# Reviewing minibinder edits against an Immunity protein 52 domain

The surface this binder covers combines helices, strands and adjoining loops of an Immunity protein 52 domain-containing protein from Archangiaceae. The target sequence may be just one domain of that protein.

Target: MTTPVLVNVLKAMVLAWDPVFGVVASDELRWALRPERDPRGFAGWLTYVARARGDVPPLPPPVRAEQVEDKGSVMVLAPERLSASNPEHLALGRRVQEALDAKGLLRPVLS

Starting minibinder, 81 residues: DDLDDLDDIIFFFAGKPKGFKEFFPFFDKENNEEFKKKTDKALEKLKEQAKKNGGDDDEEEIEEIEKLLKMLVQRMKIDFN

Here is the predicted structure of the unmutated complex.
Amino acid sequence: MTTPVLVNVLKAMVLAWDPVFGVVASDELRWALRPERDPRGFAGWLTYVARARGDVPPLPPPVRAEQVEDKGSVMVLAPERLSASNPEHLALGRRVQEALDAKGLLRPVLS
Amino acid sequence: DDLDDLDDIIFFFAGKPKGFKEFFPFFDKENNEEFKKKTDKALEKLKEQAKKNGGDDDEEEIEEIEKLLKMLVQRMKIDFN
């Protein structure tokens, strides 16, 4: 299964359900990047933010961003699966998460 | 092998501007059909865009996407907050 296929799966779900925020990640990665008590979202391997939340800032390589029509942006943090056992993947996730947090893009939904 | 790569992968979604209950088809078996219909419409739109771009390879990719979505729905690997 390739990254472009998963990106298109995420896009299909965005078009179908118009979510505010979306992430594709392992459960281990989720817990590594955002502790349970923190109500904010996290930056996963594929991260979607709706346009209504705000503009996505410039992000470090190798992160790529793709648009989903007029709905929002999908961020692809790496061309390979992001793994919690890989320190470079964790460092990248934290940097992206900090950048998105600074813009308020990961603020809690539903509260 | 491809399915093994996906066993650990979860799709997390949060919020919607309207009709939040309309996004919980996974927690109600009667509503699972509505999720499938909306997802099929989105897939058909992506398929139409691929044909306009003129790639048979794009069409094969979209069929692979459909297979993956059906598998994810079947395995309940999608979480709506």

All structures and outcomes here are computer predictions, with nothing measured in a laboratory. Each mutant carries one binder edit and is compared with the reference, the best design up to that point.

## 1. Glycine 15 to leucine

Changing glycine 15 to leucine gives a predicted gain. The starting design cannot be placed reliably on the target, whereas in the mutant Leu15, on the binder's first strand, rests against target Trp17 and Pro19. A nonpolar side chain where there was none plausibly anchors the strand. This mutant becomes the reference.

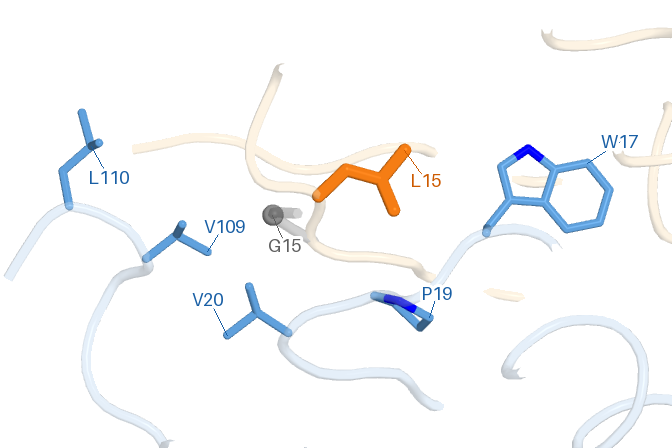
Glycine 15 to leucine near target Trp17 and Pro19, with the old residue gray, the new one orange and target residues blue. Dashes in these pictures mark polar contacts in a single prediction; the discussion ignores those that don't recur across predictions.

## 2. Leucine 6 to alanine

With leucine 6 changed to alanine, the modelled interface deteriorates sharply. Leu6, in the binder's first helix, lies against target Trp45, and the mutant's placement is uncertain. Alanine is probably too short to cover the tryptophan ring. Leucine stays.

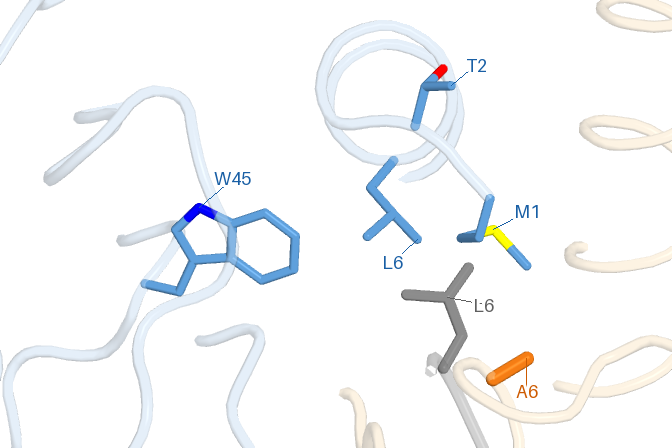
Leucine 6 to alanine, with target Leu6 and Trp45.

## 3. Glutamine 49 to arginine

Glutamine 49 to arginine produces a large predicted loss. Gln49, in the binder's third helix, only grazes target Asn8, and the mutant has no dependable docked position. A long, positive side chain may suit this spot poorly, though so faint a contact cannot establish why. The edit is dropped.

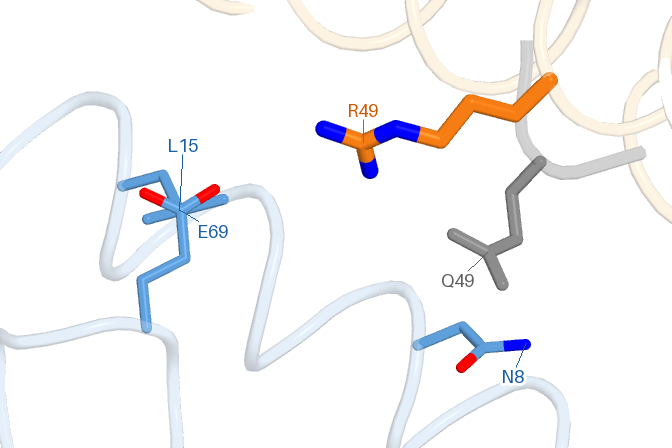
Glutamine 49 to arginine, laid onto the earlier design's pose, with target Asn8, Leu15 and Glu69.

## 4. Alanine 14 to glutamine

The alanine 14 to glutamine mutant is a poorer predicted binder. This strand position keeps its backbone hydrogen bonds to target Val20 and Phe21, while glutamine adds contact with target Val109 and a hydrogen bond to target Arg53. However, binder Phe12, Phe13 and Lys38 lose their respective contacts with target Ala25, Trp17 and Ala16. The larger side chain may unsettle the strand, and alanine is retained.

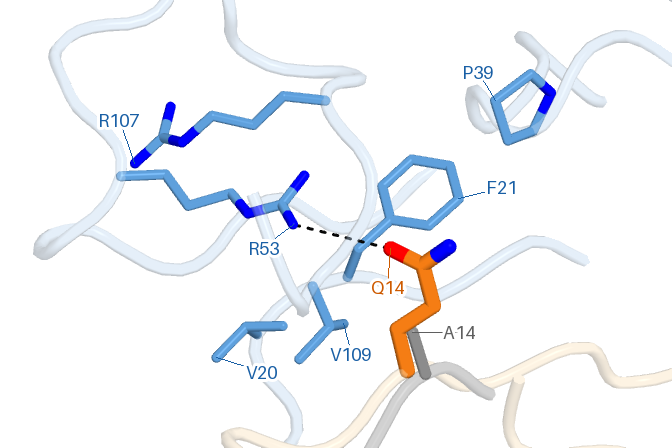
Alanine 14 to glutamine, with target Val20, Phe21, Arg53 and Val109.

## 5. Phenylalanine 11 to glutamate

Replacing phenylalanine 11 with glutamate is predicted to be strongly deleterious. From the first strand, Phe11 nestles among target Val9, Leu10, Met13 and Val24, while the mutant cannot be docked with confidence. Burying a charge among these nonpolar groups would be costly, which likely explains the result. The reference stands.

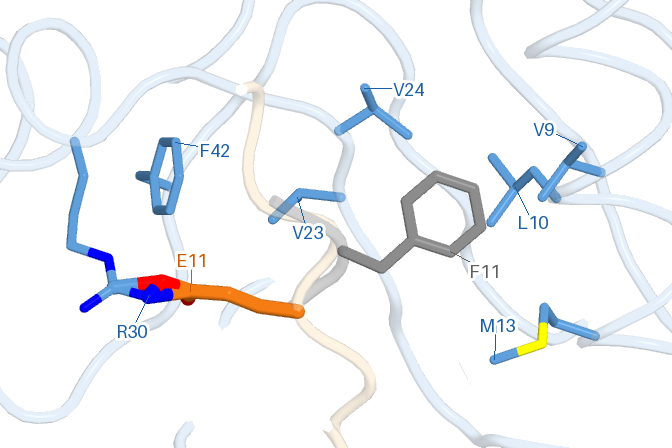
Phenylalanine 11 to glutamate, with target Val9, Leu10, Met13 and Val24.

## 6. Threonine 39 to leucine

Threonine 39 to leucine brings a predicted loss. Thr39, in the third helix, just brushes target Trp17, and with leucine the binding arrangement becomes uncertain. Crowding is possible, but the contacts leave the cause open. Threonine remains.

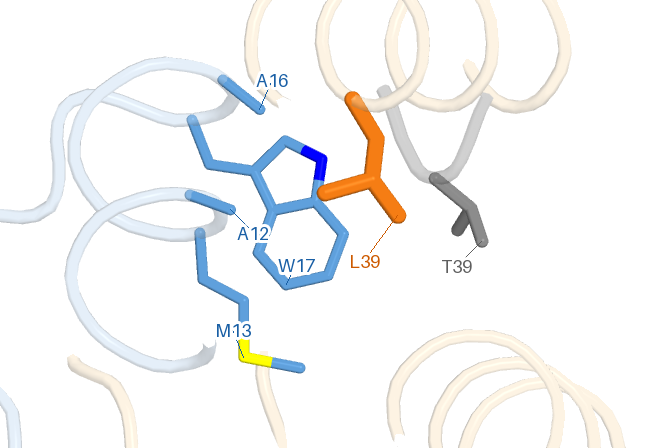
Threonine 39 to leucine, with target Met13, Ala16 and Trp17.

## 7. Phenylalanine 11 to tyrosine

When phenylalanine 11 becomes tyrosine, the modelled interface deteriorates. The new hydroxyl allows a hydrogen bond to the backbone of target Leu6, but the ring leaves target Met13, as does binder Leu69. Binder Phe13 and Lys38 also lose contacts, despite gains by Leu68 and Leu72. Together with the glutamate result, this suggests a pocket that prefers a wholly nonpolar side chain. Phenylalanine is kept.

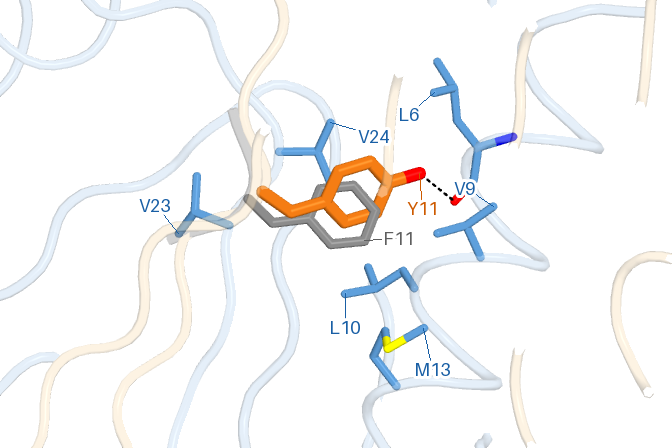
Phenylalanine 11 to tyrosine, with target Leu6, Val9, Met13 and Val24.

## 8. Isoleucine 65 to glutamine

Isoleucine 65 to glutamine is predicted to be beneficial. Ile65, in the fourth helix, has no consistent contact with the target, whereas Gln65 reaches target Val5. Binder Leu69 also meets target Val9 and binder Asn81 forms backbone hydrogen bonding with target Leu110, although binder Ala42 leaves target Ala12. The longer, flexible side chain may help the helix settle. The edit is carried forward.

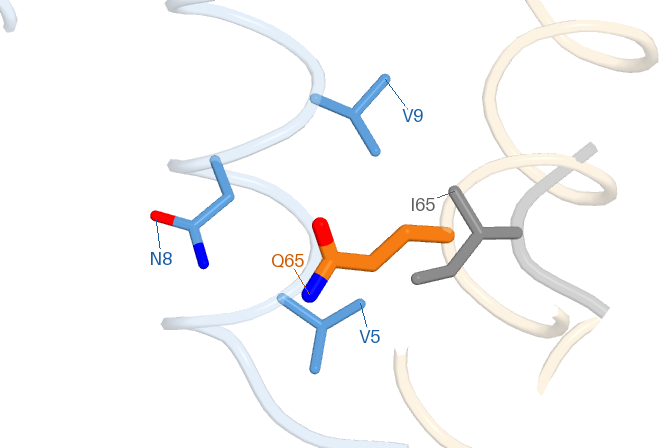
Isoleucine 65 to glutamine, with target Val5, Asn8 and Val9.

## 9. Phenylalanine 12 to tyrosine

Changing phenylalanine 12 to tyrosine yields a better predicted binder. This strand residue keeps its backbone pairing with target Val23 and its contacts with target Arg30 and Phe42. It gives up target Ala25 but gains a hydrogen bond to target Asp27, while binder Phe23 loses touch with target Trp17. Here the hydroxyl finds a charged partner with the ring still largely in place, a likely source of the gain. This is the new reference.

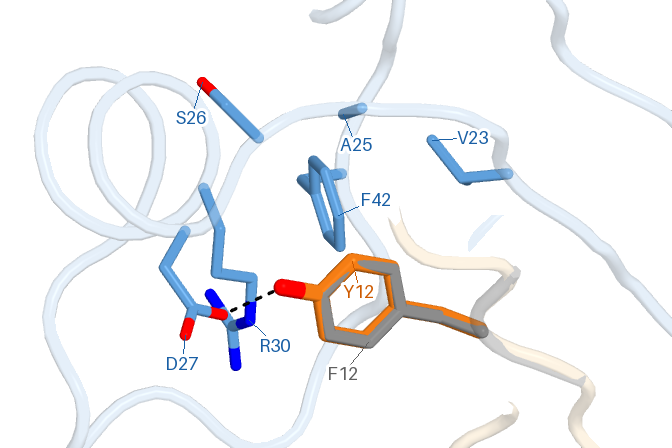
Phenylalanine 12 to tyrosine, with target Val23, Asp27, Arg30 and Phe42.

## 10. Lysine 45 to glutamate

A predicted loss follows the edit of lysine 45 to glutamate. Both side chains extend from the third helix across target Ala12 and Leu15, but glutamate brings a negative charge close to target Glu69. Repulsion is a reasonable explanation, and binder Leu6 and Ala42 also come away from target Trp45 and Met13, respectively. Lysine stays.

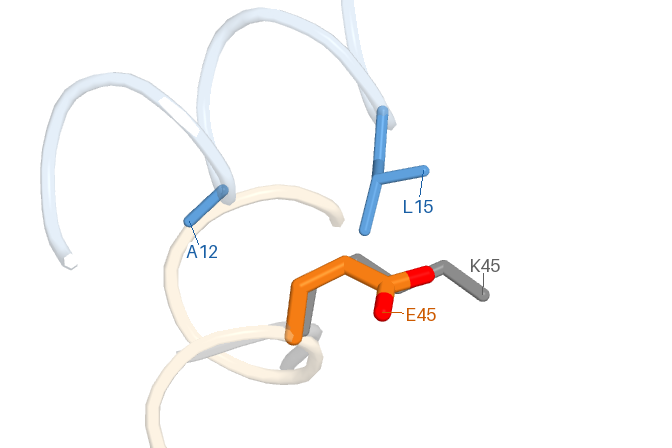
Lysine 45 to glutamate, with target Ala12 and Leu15.

## 11. Aspartate 5 to glutamine

Aspartate 5 to glutamine is predicted to be neutral. Either residue, in the first helix, hydrogen-bonds to target Arg81 through its backbone, so the side chain seems to matter little. The edit is not adopted.

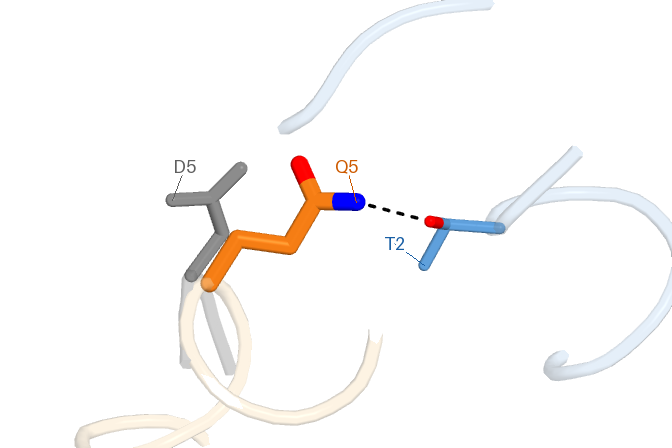
Aspartate 5 to glutamine, with target Thr2.

## 12. Glutamine 49 to isoleucine

With glutamine 49 changed to isoleucine, the modelled interface improves. In the current reference, Gln49 hydrogen-bonds to the backbone of target Asn8. Isoleucine trades that bond for close contact with target Asn8, Lys11 and Ala12, and binder Asn53 and Gln65 now hydrogen-bond to Asn8. A compact nonpolar group appears to fit this helix face, and the nearby Lys11 might also explain the earlier loss with arginine. The mutant takes over as the reference.

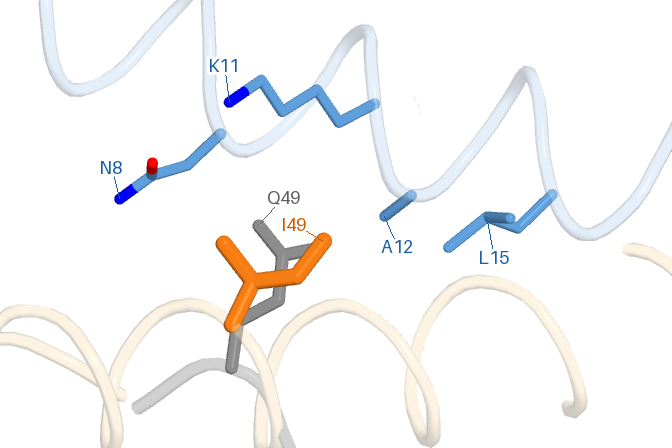
Glutamine 49 to isoleucine, with target Asn8, Lys11 and Ala12.

## 13. Proline 25 to lysine

Proline 25 to lysine leaves predicted binding essentially unchanged. Neither residue, in the second helix, makes lasting contact with the target. Binder Pro17 loses its contact with target Leu110 at no evident cost. The reference keeps proline.

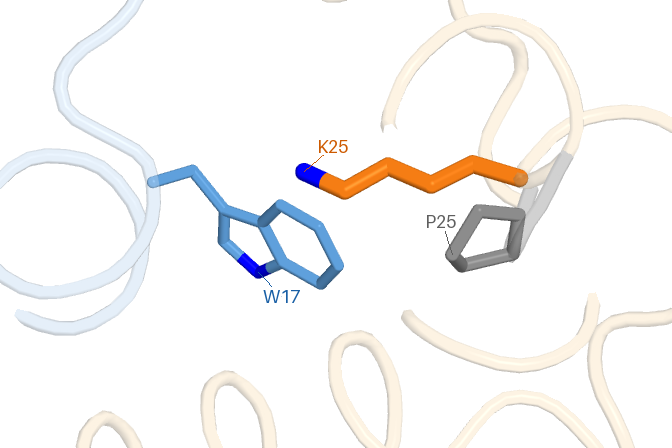
Proline 25 to lysine, with target Trp17.

## 14. Glutamate 64 to methionine

The glutamate 64 to methionine mutant shows no clear predicted gain or loss. Glu64, in the fourth helix, does not steadily engage the target. Methionine reaches target Val5 and binder Tyr12 regains target Ala25, but these additions apparently contribute little. Glutamate is retained.

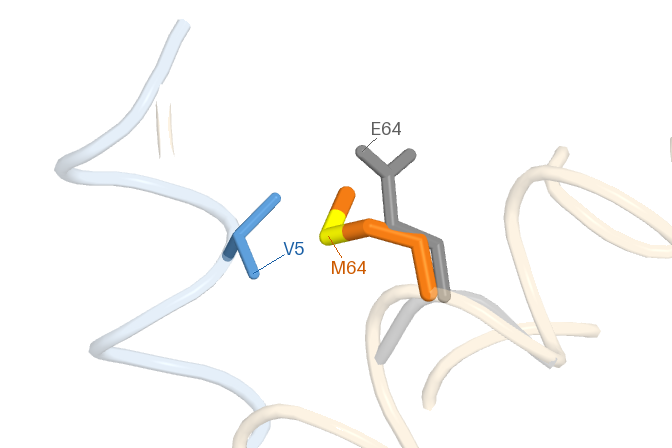
Glutamate 64 to methionine, with target Val5.

## 15. Leucine 68 to valine

After leucine 68 is changed to valine, the modelled interface holds steady. This fourth-helix position exchanges contact with target Val9 for contact with target Val5, so one small nonpolar contact seems to substitute for another. The reference is unchanged.

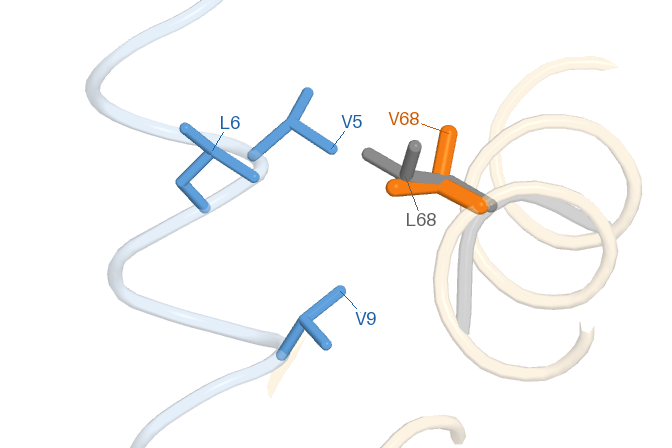
Leucine 68 to valine, with target Val5, Leu6 and Val9.

## 16. Phenylalanine 13 to aspartate

Phenylalanine 13 to aspartate is predicted to be deleterious. Phe13 projects from the first strand into a pocket of target Leu10, Met13, Val14, Trp17, Pro19 and Gly22. Aspartate only skims target Trp17, Asp18 and Pro19. Neighbouring contacts shift too, with binder Phe11 leaving target Val9 and Val24 and meeting Gly22. A short, charged side chain probably cannot fill this hydrophobic space, and the edit is discarded.

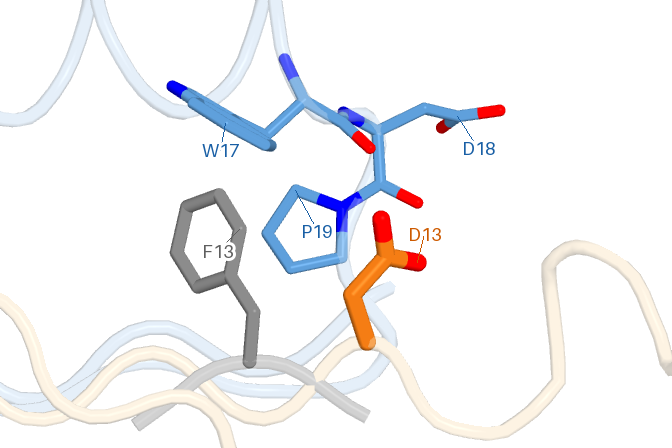
Phenylalanine 13 to aspartate, with the old binder laid onto the new pose and target Trp17, Asp18 and Pro19 drawn.

## The resulting design

The best design is the mutant from trial 12, combining glycine 15 to leucine, isoleucine 65 to glutamine, phenylalanine 12 to tyrosine and glutamine 49 to isoleucine. It is a far better predicted binder than the start, with a confidently modelled interface.

Final sequence: DDLDDLDDIIFYFALKPKGFKEFFPFFDKENNEEFKKKTDKALEKLKEIAKKNGGDDDEEEIEEQEKLLKMLVQRMKIDFN

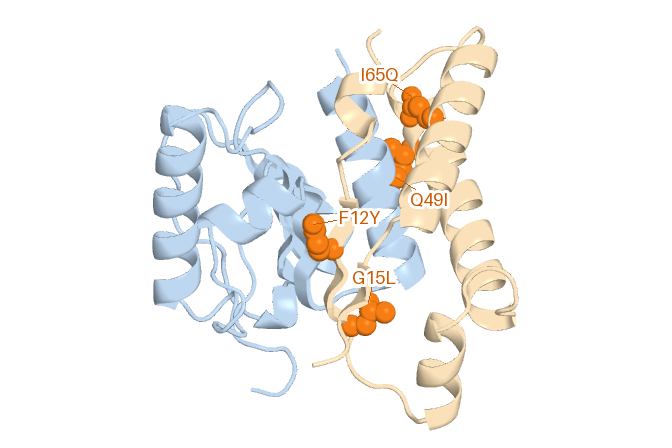
The whole final complex, with the target pale blue, the binder pale orange and side chains that differ from the start as orange spheres.

## What this target wants

The predictions favor a binder strand whose backbone, at positions 10, 12 and 14, pairs with the target stretch from Val20 to Ala25. Binder Phe11 and Phe13 fill the nonpolar surface around target Leu10 and Met13, and Leu15 covers target Trp17 and Pro19. Tyrosine suits binder position 12, where it reaches target Asp27, and small alanine suits position 14.

Around that strand, the models favor binder Leu6 for target Trp45, Ile49 against target Asn8, Lys11 and Ala12, and Gln65 beside target Val5 and Asn8. Lysine is preferred to glutamate at binder position 45, near target Glu69. Binder positions 5, 25, 64 and 68 tolerate the single substitution tried at each.

The predictions argue against acidic residues at binder positions 11, 13 and 45, tyrosine at 11, alanine at 6, glutamine at 14, leucine at 39 and arginine at 49. An added hydrogen bond is no guarantee of predicted improvement, particularly when the strand's nonpolar contacts are disturbed.